# Side-chain edits in a nanobody modelled against a periplasmic heavy metal sensor

The starting design is a nanobody (VHH) of 119 residues that takes up no well-defined position on its target, a periplasmic heavy metal sensor from Acidobacteriaceae. Every structure and every effect on binding described here is predicted by computation, not measured.

Target sequence, which may be one domain of the protein: MGRWWDNPEVAKDLNLGNDQKQKMDDIFQQSRLKLIDLHASLQKEEAILDPLISADAPDEGKILAQIDKVAQARAELEKANARMLLSVRQVLTPDQWTKLKAARAERMAAGGPGHGGPEGPE

Starting binder sequence: QVQLQESGGGLVQAGGSLRLSCAASGFSIGFYVAGWYRQAPGKEREFVAAIPDETNAIYADSVKGRFTISRDNAKNTVYLQMNSLKPEDTAVYYCAAHLIDNDPNEFYWGQGTQVTVSS

Predicted complex (target, then binder):
């Protein structure tokens, strides 16, 4: 997950203040720590589910309860991502947010993530 | 953590239609610019379409008028409706998502779905 406010061109175009950058840095750092924990929790719940399904004599009640735990962990991770993005947005003025949306469209049209061949997220 | 999964690819005759889906897990796709890219054998990956927000869509010239990108944030899914397909559209189609900036370079990619258009 990138810190777009560190891009000097974006920061200049939006006229970001140093105070705004610091607030977004603080939000990002706190959120990053929470996201690490939530991702680990999801991985743990998924790992618990695997042997329940693989058992020679599977227990339906335990399997279904563990599926619920996996689903809940996934939802908490999604909510944490959303909270971080909303908090960062609230640091921006309405004019800055409008400029950022326009920048998103321009960067996508100018080549986006597809340049450099099969350079997907490795 | 973040996962994108494409589906809906397959074999179709020229002139036919397909609808690709891209389901997001671990994050809400509505906060991201979502898009589709494709790569034919022996060629570089190329841009197909993007949807920066729910009302704006951007298309490569080669697909304008034939392809429509849309999103359903309640289903956490992005779609690519492909009509009037041509053999030249044969490729692996990849879903991608990013916040805004190429320079932090955190793009999330799906594994791809094959589209084959026969003459």
């Amino acid at each position: 997950m990138g810190r777009w406010w560190d891009n000097p061109e974006v920061a200049k175009d939006l006229n970001l203040g140093n105070d705004q950058k610091q607030k977004m840095d603080d939000i990002f750092q706190q959120s990053r720590l929470k996201l690490i924990d939530l991702h680990a929790s999801l991985q743990k719940e998924e790992a618990i589910l695997d042997p329940l399904i693989s058992a020679d004599a599977p227990d339906e009640g335990k399997i279904l309860a563990q599926i619920d735990k996996v689903a809940q962990a996934r939802a908490e991770l999604e909510k944490a991502n959303a909270r971080m993005l909303l908090s960062v947005r609230q640091v921006l003025t309405p004019d800055q947010w409008t400029k950022l949306k326009a920048a998103r469209a321009e960067r996508m049209a100018a080549g986006g993530p597809g340049h450099g061949g099969p350079e997907g997220p490795e | 953590q973040v996962q994108l999964q494409e589906s809906g690819g397959g074999l179709v005759q020229a002139g036919g239609s397909l609808r690709l889906s891209c389901a997001a897990s671990g994050f809400s796709i509505g906060f991201y610019v979502a898009g589709w890219y494709r790569q034919a054998p022996g060629k570089e990956r190329e841009f197909v379409a993007a949807i920066p927000d729910e009302t704006n869509a951007i298309y490569a010239d080669s697909v304008k008028g034939r392809f429509t990108i849309s999103r359903d944030n309640a289903k956490n899914t992005v779609y690519l409706q492909m009509n009037s397909l041509k053999p030249e559209d044969t490729a692996v189609y990849y879903c991608a998502a990013h916040l805004i900036d190429n320079d932090p370079n955190e793009f999330y990619w799906g594994q791809g779905t094959q589209v084959t258009v026969s003459s």

Residues are numbered sequentially along each chain, not by an antibody convention. Each variant is made from the best design so far and compared with it.

## F31I

F31I, in CDR1, ranks lower than the starting design and is not kept. The edit exchanges an aromatic ring for a smaller, branched aliphatic side chain. Reduced hydrophobic surface may be the cost, but neither design is placed reliably enough to identify a lost contact.

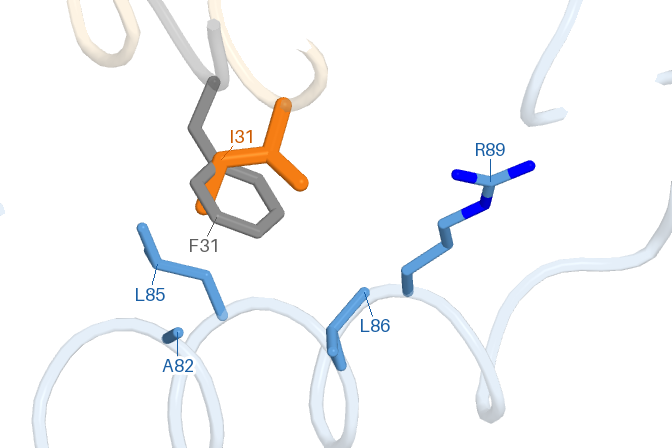
Binder edit F31I with target A82, L85, L86 and R89, showing the old side chain in gray, the new one in orange and target residues in blue. Each close-up shows one of several predicted models, with close polar atoms joined by dashes; the text counts only contacts that most of the models share.

## G35N/L99T

The pair G35N/L99T is predicted to be deleterious and is set aside. It adds an amide side chain in CDR1 and replaces a CDR3 leucine with the smaller, more polar threonine. The binding geometry remains uncertain, and the loss cannot be assigned to either edit.

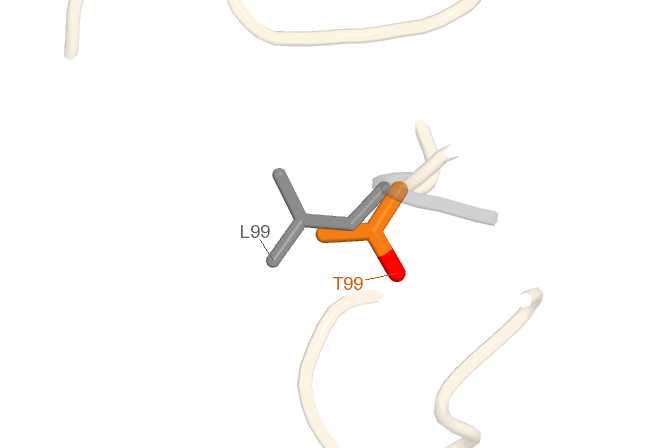
Binder edit L99T, with the old binder laid onto the new pose and no target residue close enough to draw.

## A34S/L99I

A34S/L99I is predicted to be neutral, so the starting design stays. Binder S34 in CDR1 grazes target M108, while binder I99 in CDR3 makes no consistent contact with the target. Two conservative edits with so little involvement at the interface fit an unchanged ranking.

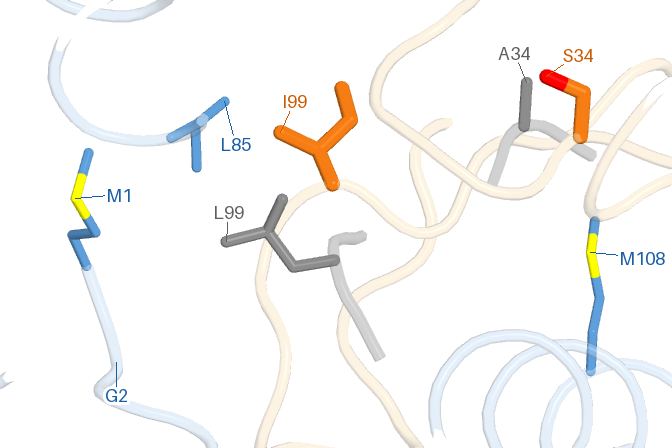
Binder edits A34S and L99I with target M1, G2, L85 and M108.

## V33E/P52D

Predicted affinity is lower with V33E/P52D, and both edits are dropped. They put carboxylates in place of nonpolar side chains in CDR1 and CDR2. Burying a charge is costly, and removing a proline can loosen a loop, but without a dependable model of the complex these are only possible causes.

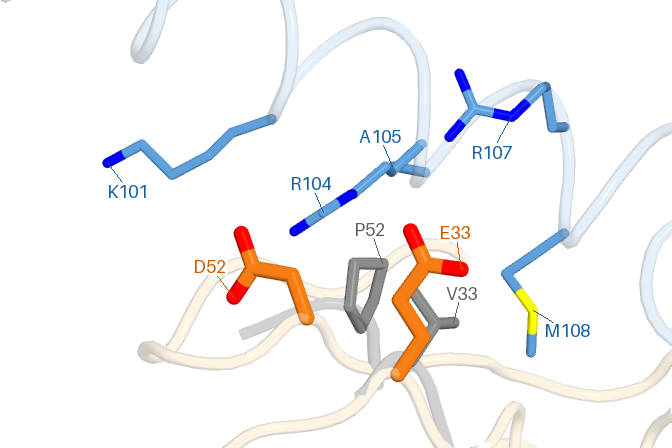
Binder edits V33E and P52D with target K101, R104, A105, R107 and M108.

## A34F/F107V

A34F/F107V ranks about level with the starting design and is not carried forward. Despite its large ring, binder F34 only brushes target M108, much as serine does at this position. Binder V107 in CDR3 rests against target P113, a nonpolar contact that comes with no net gain.

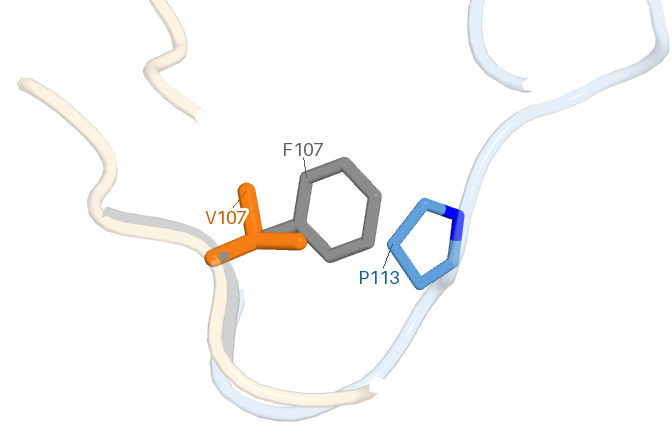
Binder edit F107V with target P113, the old binder laid onto the new pose.

## D101Y/E106P

Together, D101Y/E106P are predicted to be harmful, and neither is retained. CDR3 loses two negative charges and gains a bulky aromatic ring and a proline, which restricts the backbone. Either edit might disturb the loop, although no trustworthy contacts are available to explain the result.

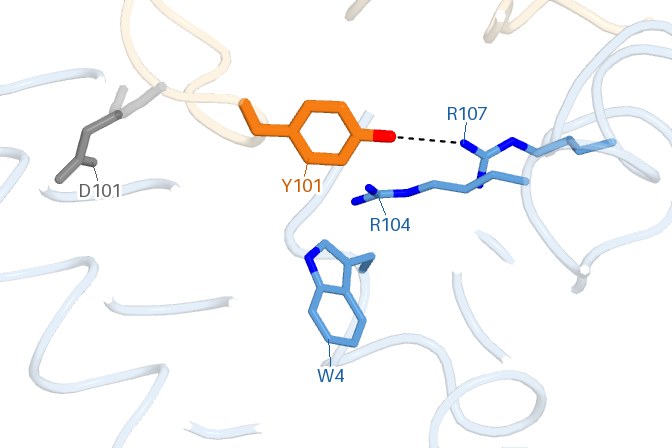
Binder edit D101Y with target W4, R104 and R107, the old binder laid onto the new pose.

## L99E

On its own, L99E is predicted to be harmless but brings no advantage, leaving the starting design in place. The binder's position is still unresolved. Tolerance of a charge in place of leucine suggests that this CDR3 side chain contributes little in the starting background.

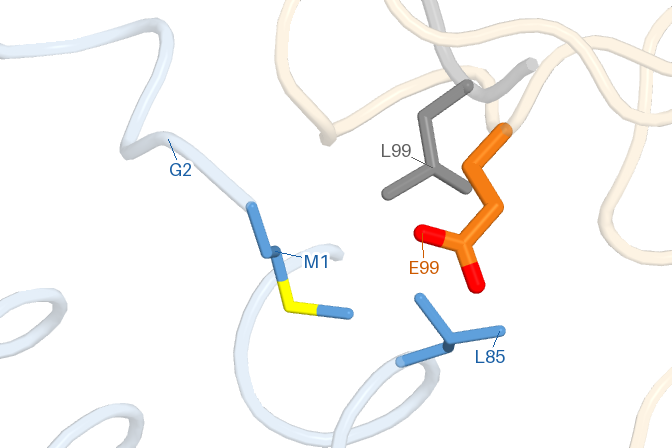
Binder edit L99E with target M1, G2 and L85.

## F31Q/L99E

With F31Q/L99E, predicted affinity is essentially unchanged, and the pair is not adopted. Binder Q31 lies just within reach of target R89, and binder E99 makes glancing contact with target L85 and R104. Glutamate can pair with arginine, but no salt bridge appears here, which may be why the charge adds nothing.

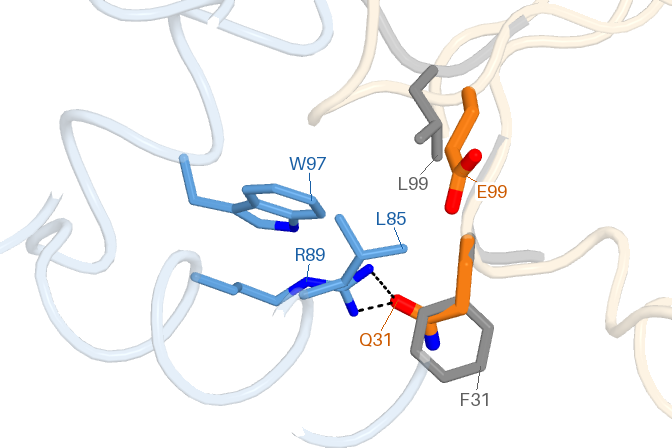
Binder edits F31Q and L99E with target L85, R89 and W97, the old binder laid onto the new pose.

## F27K

F27K ranks higher and becomes the best design so far. Where the starting design has no settled position, the variant places K27 of CDR1 in light contact with target E78 and N81. A flexible, positively charged side chain plausibly suits this acidic and polar patch better than a phenyl ring does. The contacts are slight, however, and may not account for the whole gain.

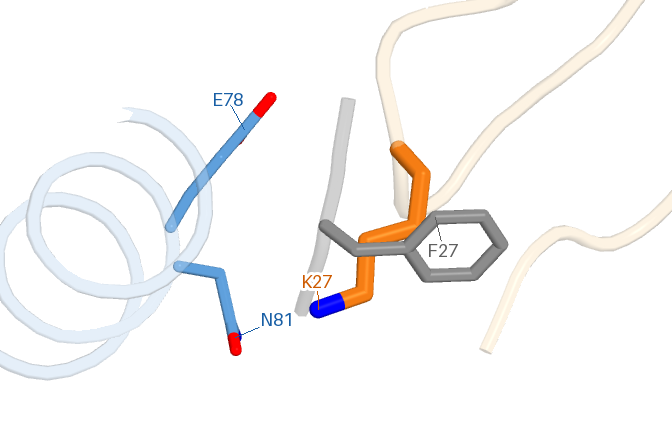
Binder edit F27K with target E78 and N81.

## D101W/N105W

Added to the F27K design, D101W/N105W ranks far lower and is discarded. Before the edits, binder D101 forms a backbone hydrogen bond to target W4 and lies against target W4 and W97, while binder N105 hydrogen-bonds to target R107. Afterwards the binder can no longer be placed with confidence. Two indole rings may be more than this part of CDR3 can accommodate, though their separate effects are unknown.

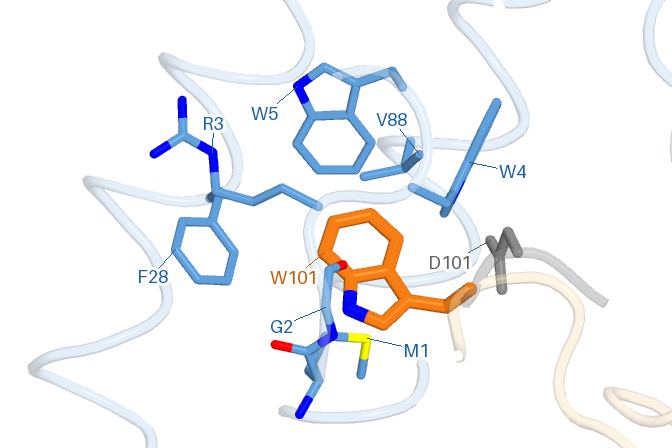
Binder edit D101W with target M1, G2, R3, W4, W5, F28 and V88, the variant laid onto the earlier design's pose.

## D53Y

D53Y is predicted to be strongly deleterious, so the aspartate stays. In the best design so far, D53 of CDR2 forms a salt bridge with target K101. Tyrosine removes the negative charge and adds bulk, and the variant has no well-defined binding mode. The likely inference is that this charge pair helps to anchor the binder.

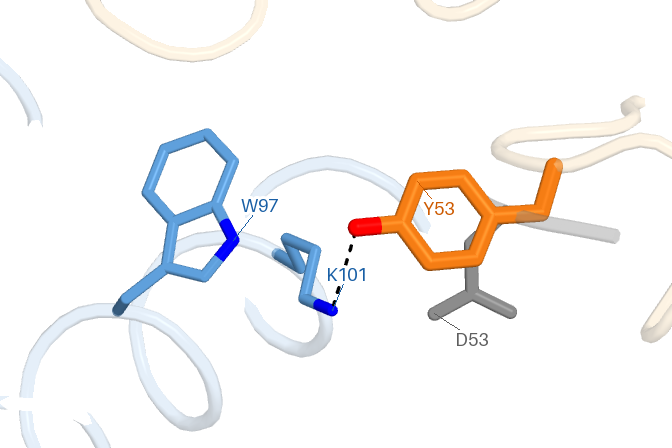
Binder edit D53Y with target W97 and K101.

## D101L

Predicted affinity is higher with D101L, which joins F27K in the best design so far. Binder L101 keeps the backbone hydrogen bond to target W4 and the packing against target W4 and W97, and it also reaches target L85 and R89. These surroundings are largely nonpolar, so leucine probably fills them without the cost of stripping water from a carboxylate. The variants with tyrosine or tryptophan here may point to a size limit, but each also carries a second edit.

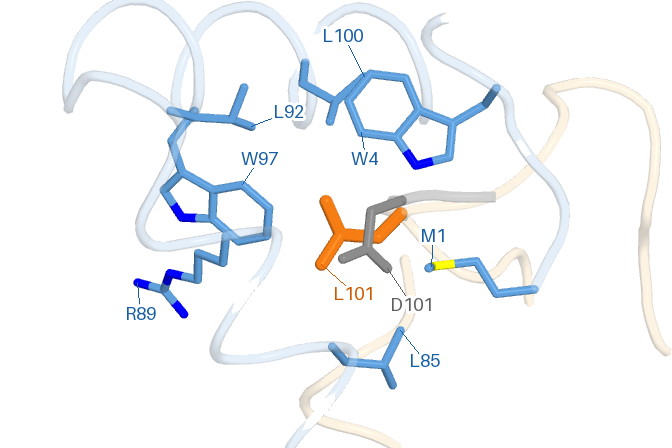
Binder edit D101L with target M1, W4, L85, R89, L92, W97 and L100.

## H98W/P104E

The CDR3 pair H98W/P104E ranks lower than the F27K/D101L design and is not kept. Binder H98 contacts only target R104, whereas W98 extends across target R104, R107, M108, G112 and P113. Binder P104, however, sits against target R104 and makes a backbone hydrogen bond to target R107, and E104 gives up both for a marginal contact with target H115.

The effects spread beyond the edited sites. Binder L99 gains a backbone hydrogen bond to target R104, binder D103 meets target W4, and binder Y94 shifts from target P118 to P121. Meanwhile binder N105 loses its hydrogen bond to target R107, and binder K27 loses a salt bridge to target E78 that is present in the best design so far. The new contacts apparently do not repay the lost ones, perhaps because proline holds the loop in a suitable shape.

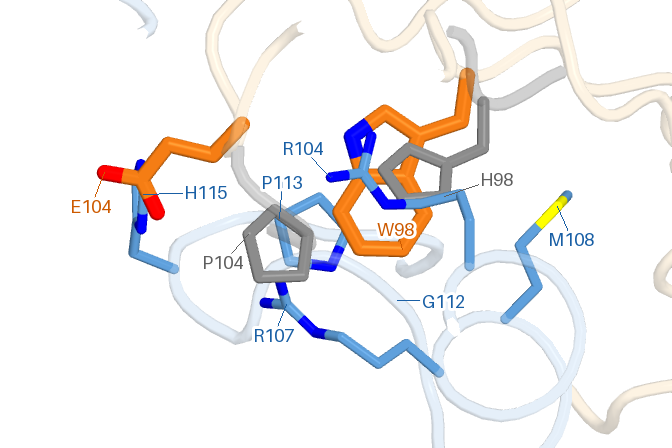
Binder edits H98W and P104E with target R104, R107, M108, G112, P113 and H115.

## H98L/N102G

H98L/N102G is predicted to be beneficial, and both edits are carried forward. Binder L98 preserves the contact with target R104 and adds one with target R107. Binder G102 retains the backbone hydrogen bond to target R104, while the asparagine's hydrogen bond to the backbone of target G2 disappears. Leucine may fit the aliphatic stems of the two arginines, and glycine may ease the turn of CDR3, but no variant separates their contributions.

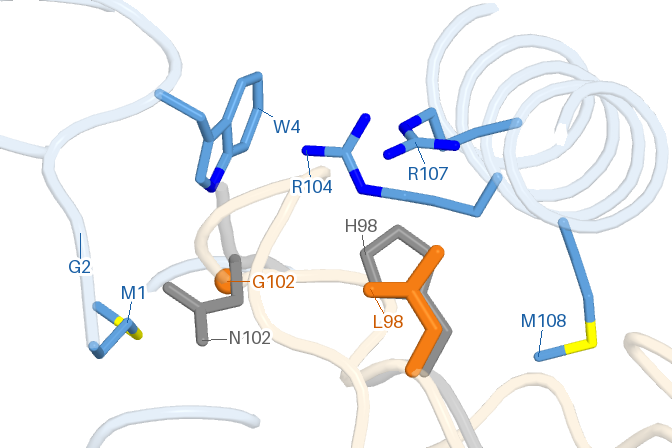
Binder edits H98L and N102G with target M1, G2, W4, R104, R107 and M108.

## L99F

With L99F, predicted affinity is far lower, and leucine is retained. Both side chains lie against target L85, but in the variant binder F31 loses its contact with target A82. The larger ring may displace the neighbouring CDR1, although this change alone hardly explains so large a drop. The neutral results with isoleucine and glutamate come from the poorly placed starting background and need not apply here.

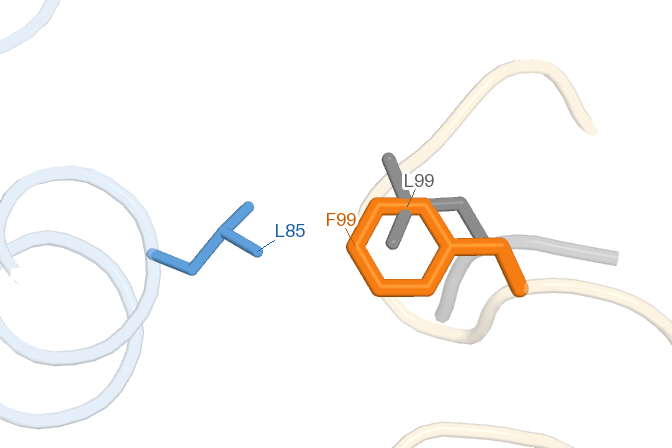
Binder edit L99F with target L85.

## The final design

The best design overall carries F27K/H98L/D101L/N102G. It ranks far higher than the starting design, and its interface is predicted with confidence.

Final binder sequence: QVQLQESGGGLVQAGGSLRLSCAASGKSIGFYVAGWYRQAPGKEREFVAAIPDETNAIYADSVKGRFTISRDNAKNTVYLQMNSLKPEDTAVYYCAALLILGDPNEFYWGQGTQVTVSS

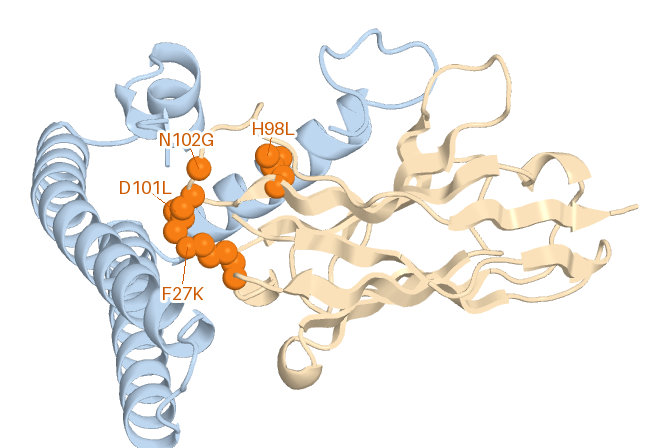
The whole final complex, with the target in pale blue, the binder in pale orange and the side chains that differ from the start as orange spheres.

## What the target wants from a binder

The predictions favor a CDR3 that combines medium-sized aliphatic side chains with backbone hydrogen bonds. Binder L101 is the best-supported case, lying among target W4, L85, R89 and W97. Binder I100 covers target W97, L100 and K101, binder L99 meets target L85, and binder L98 lies along target R104 and R107. These arginines are also polar anchors: target R104 forms backbone hydrogen bonds with binder I100 and G102, and target R107 hydrogen-bonds with binder P104 and N105.

Nonpolar contacts extend the modelled interface along the target's helices. Binder F31 covers target A82, L85 and L86. Binder V33, Y37, F47, A50 and F107 surround target M108, while binder P52 and I58 meet target A105. Charge is favored where it has a partner, most clearly an acid at binder position 53 opposite target K101. Lysine is also preferred to phenylalanine at binder position 27, although it is not among the final design's main contacts.

The predictions argue against isoleucine at binder position 31, at least in the starting background, and strongly against tyrosine at 53 and phenylalanine at 99. Less certainly, because the evidence comes from paired edits, they disfavor acids at binder positions 33, 52 and 104 and large aromatic rings at 98, 101 and 105. Overall, they favor hydrophobic side chains of moderate size that leave the CDR2 salt bridge and the backbone hydrogen bonds of CDR3 intact.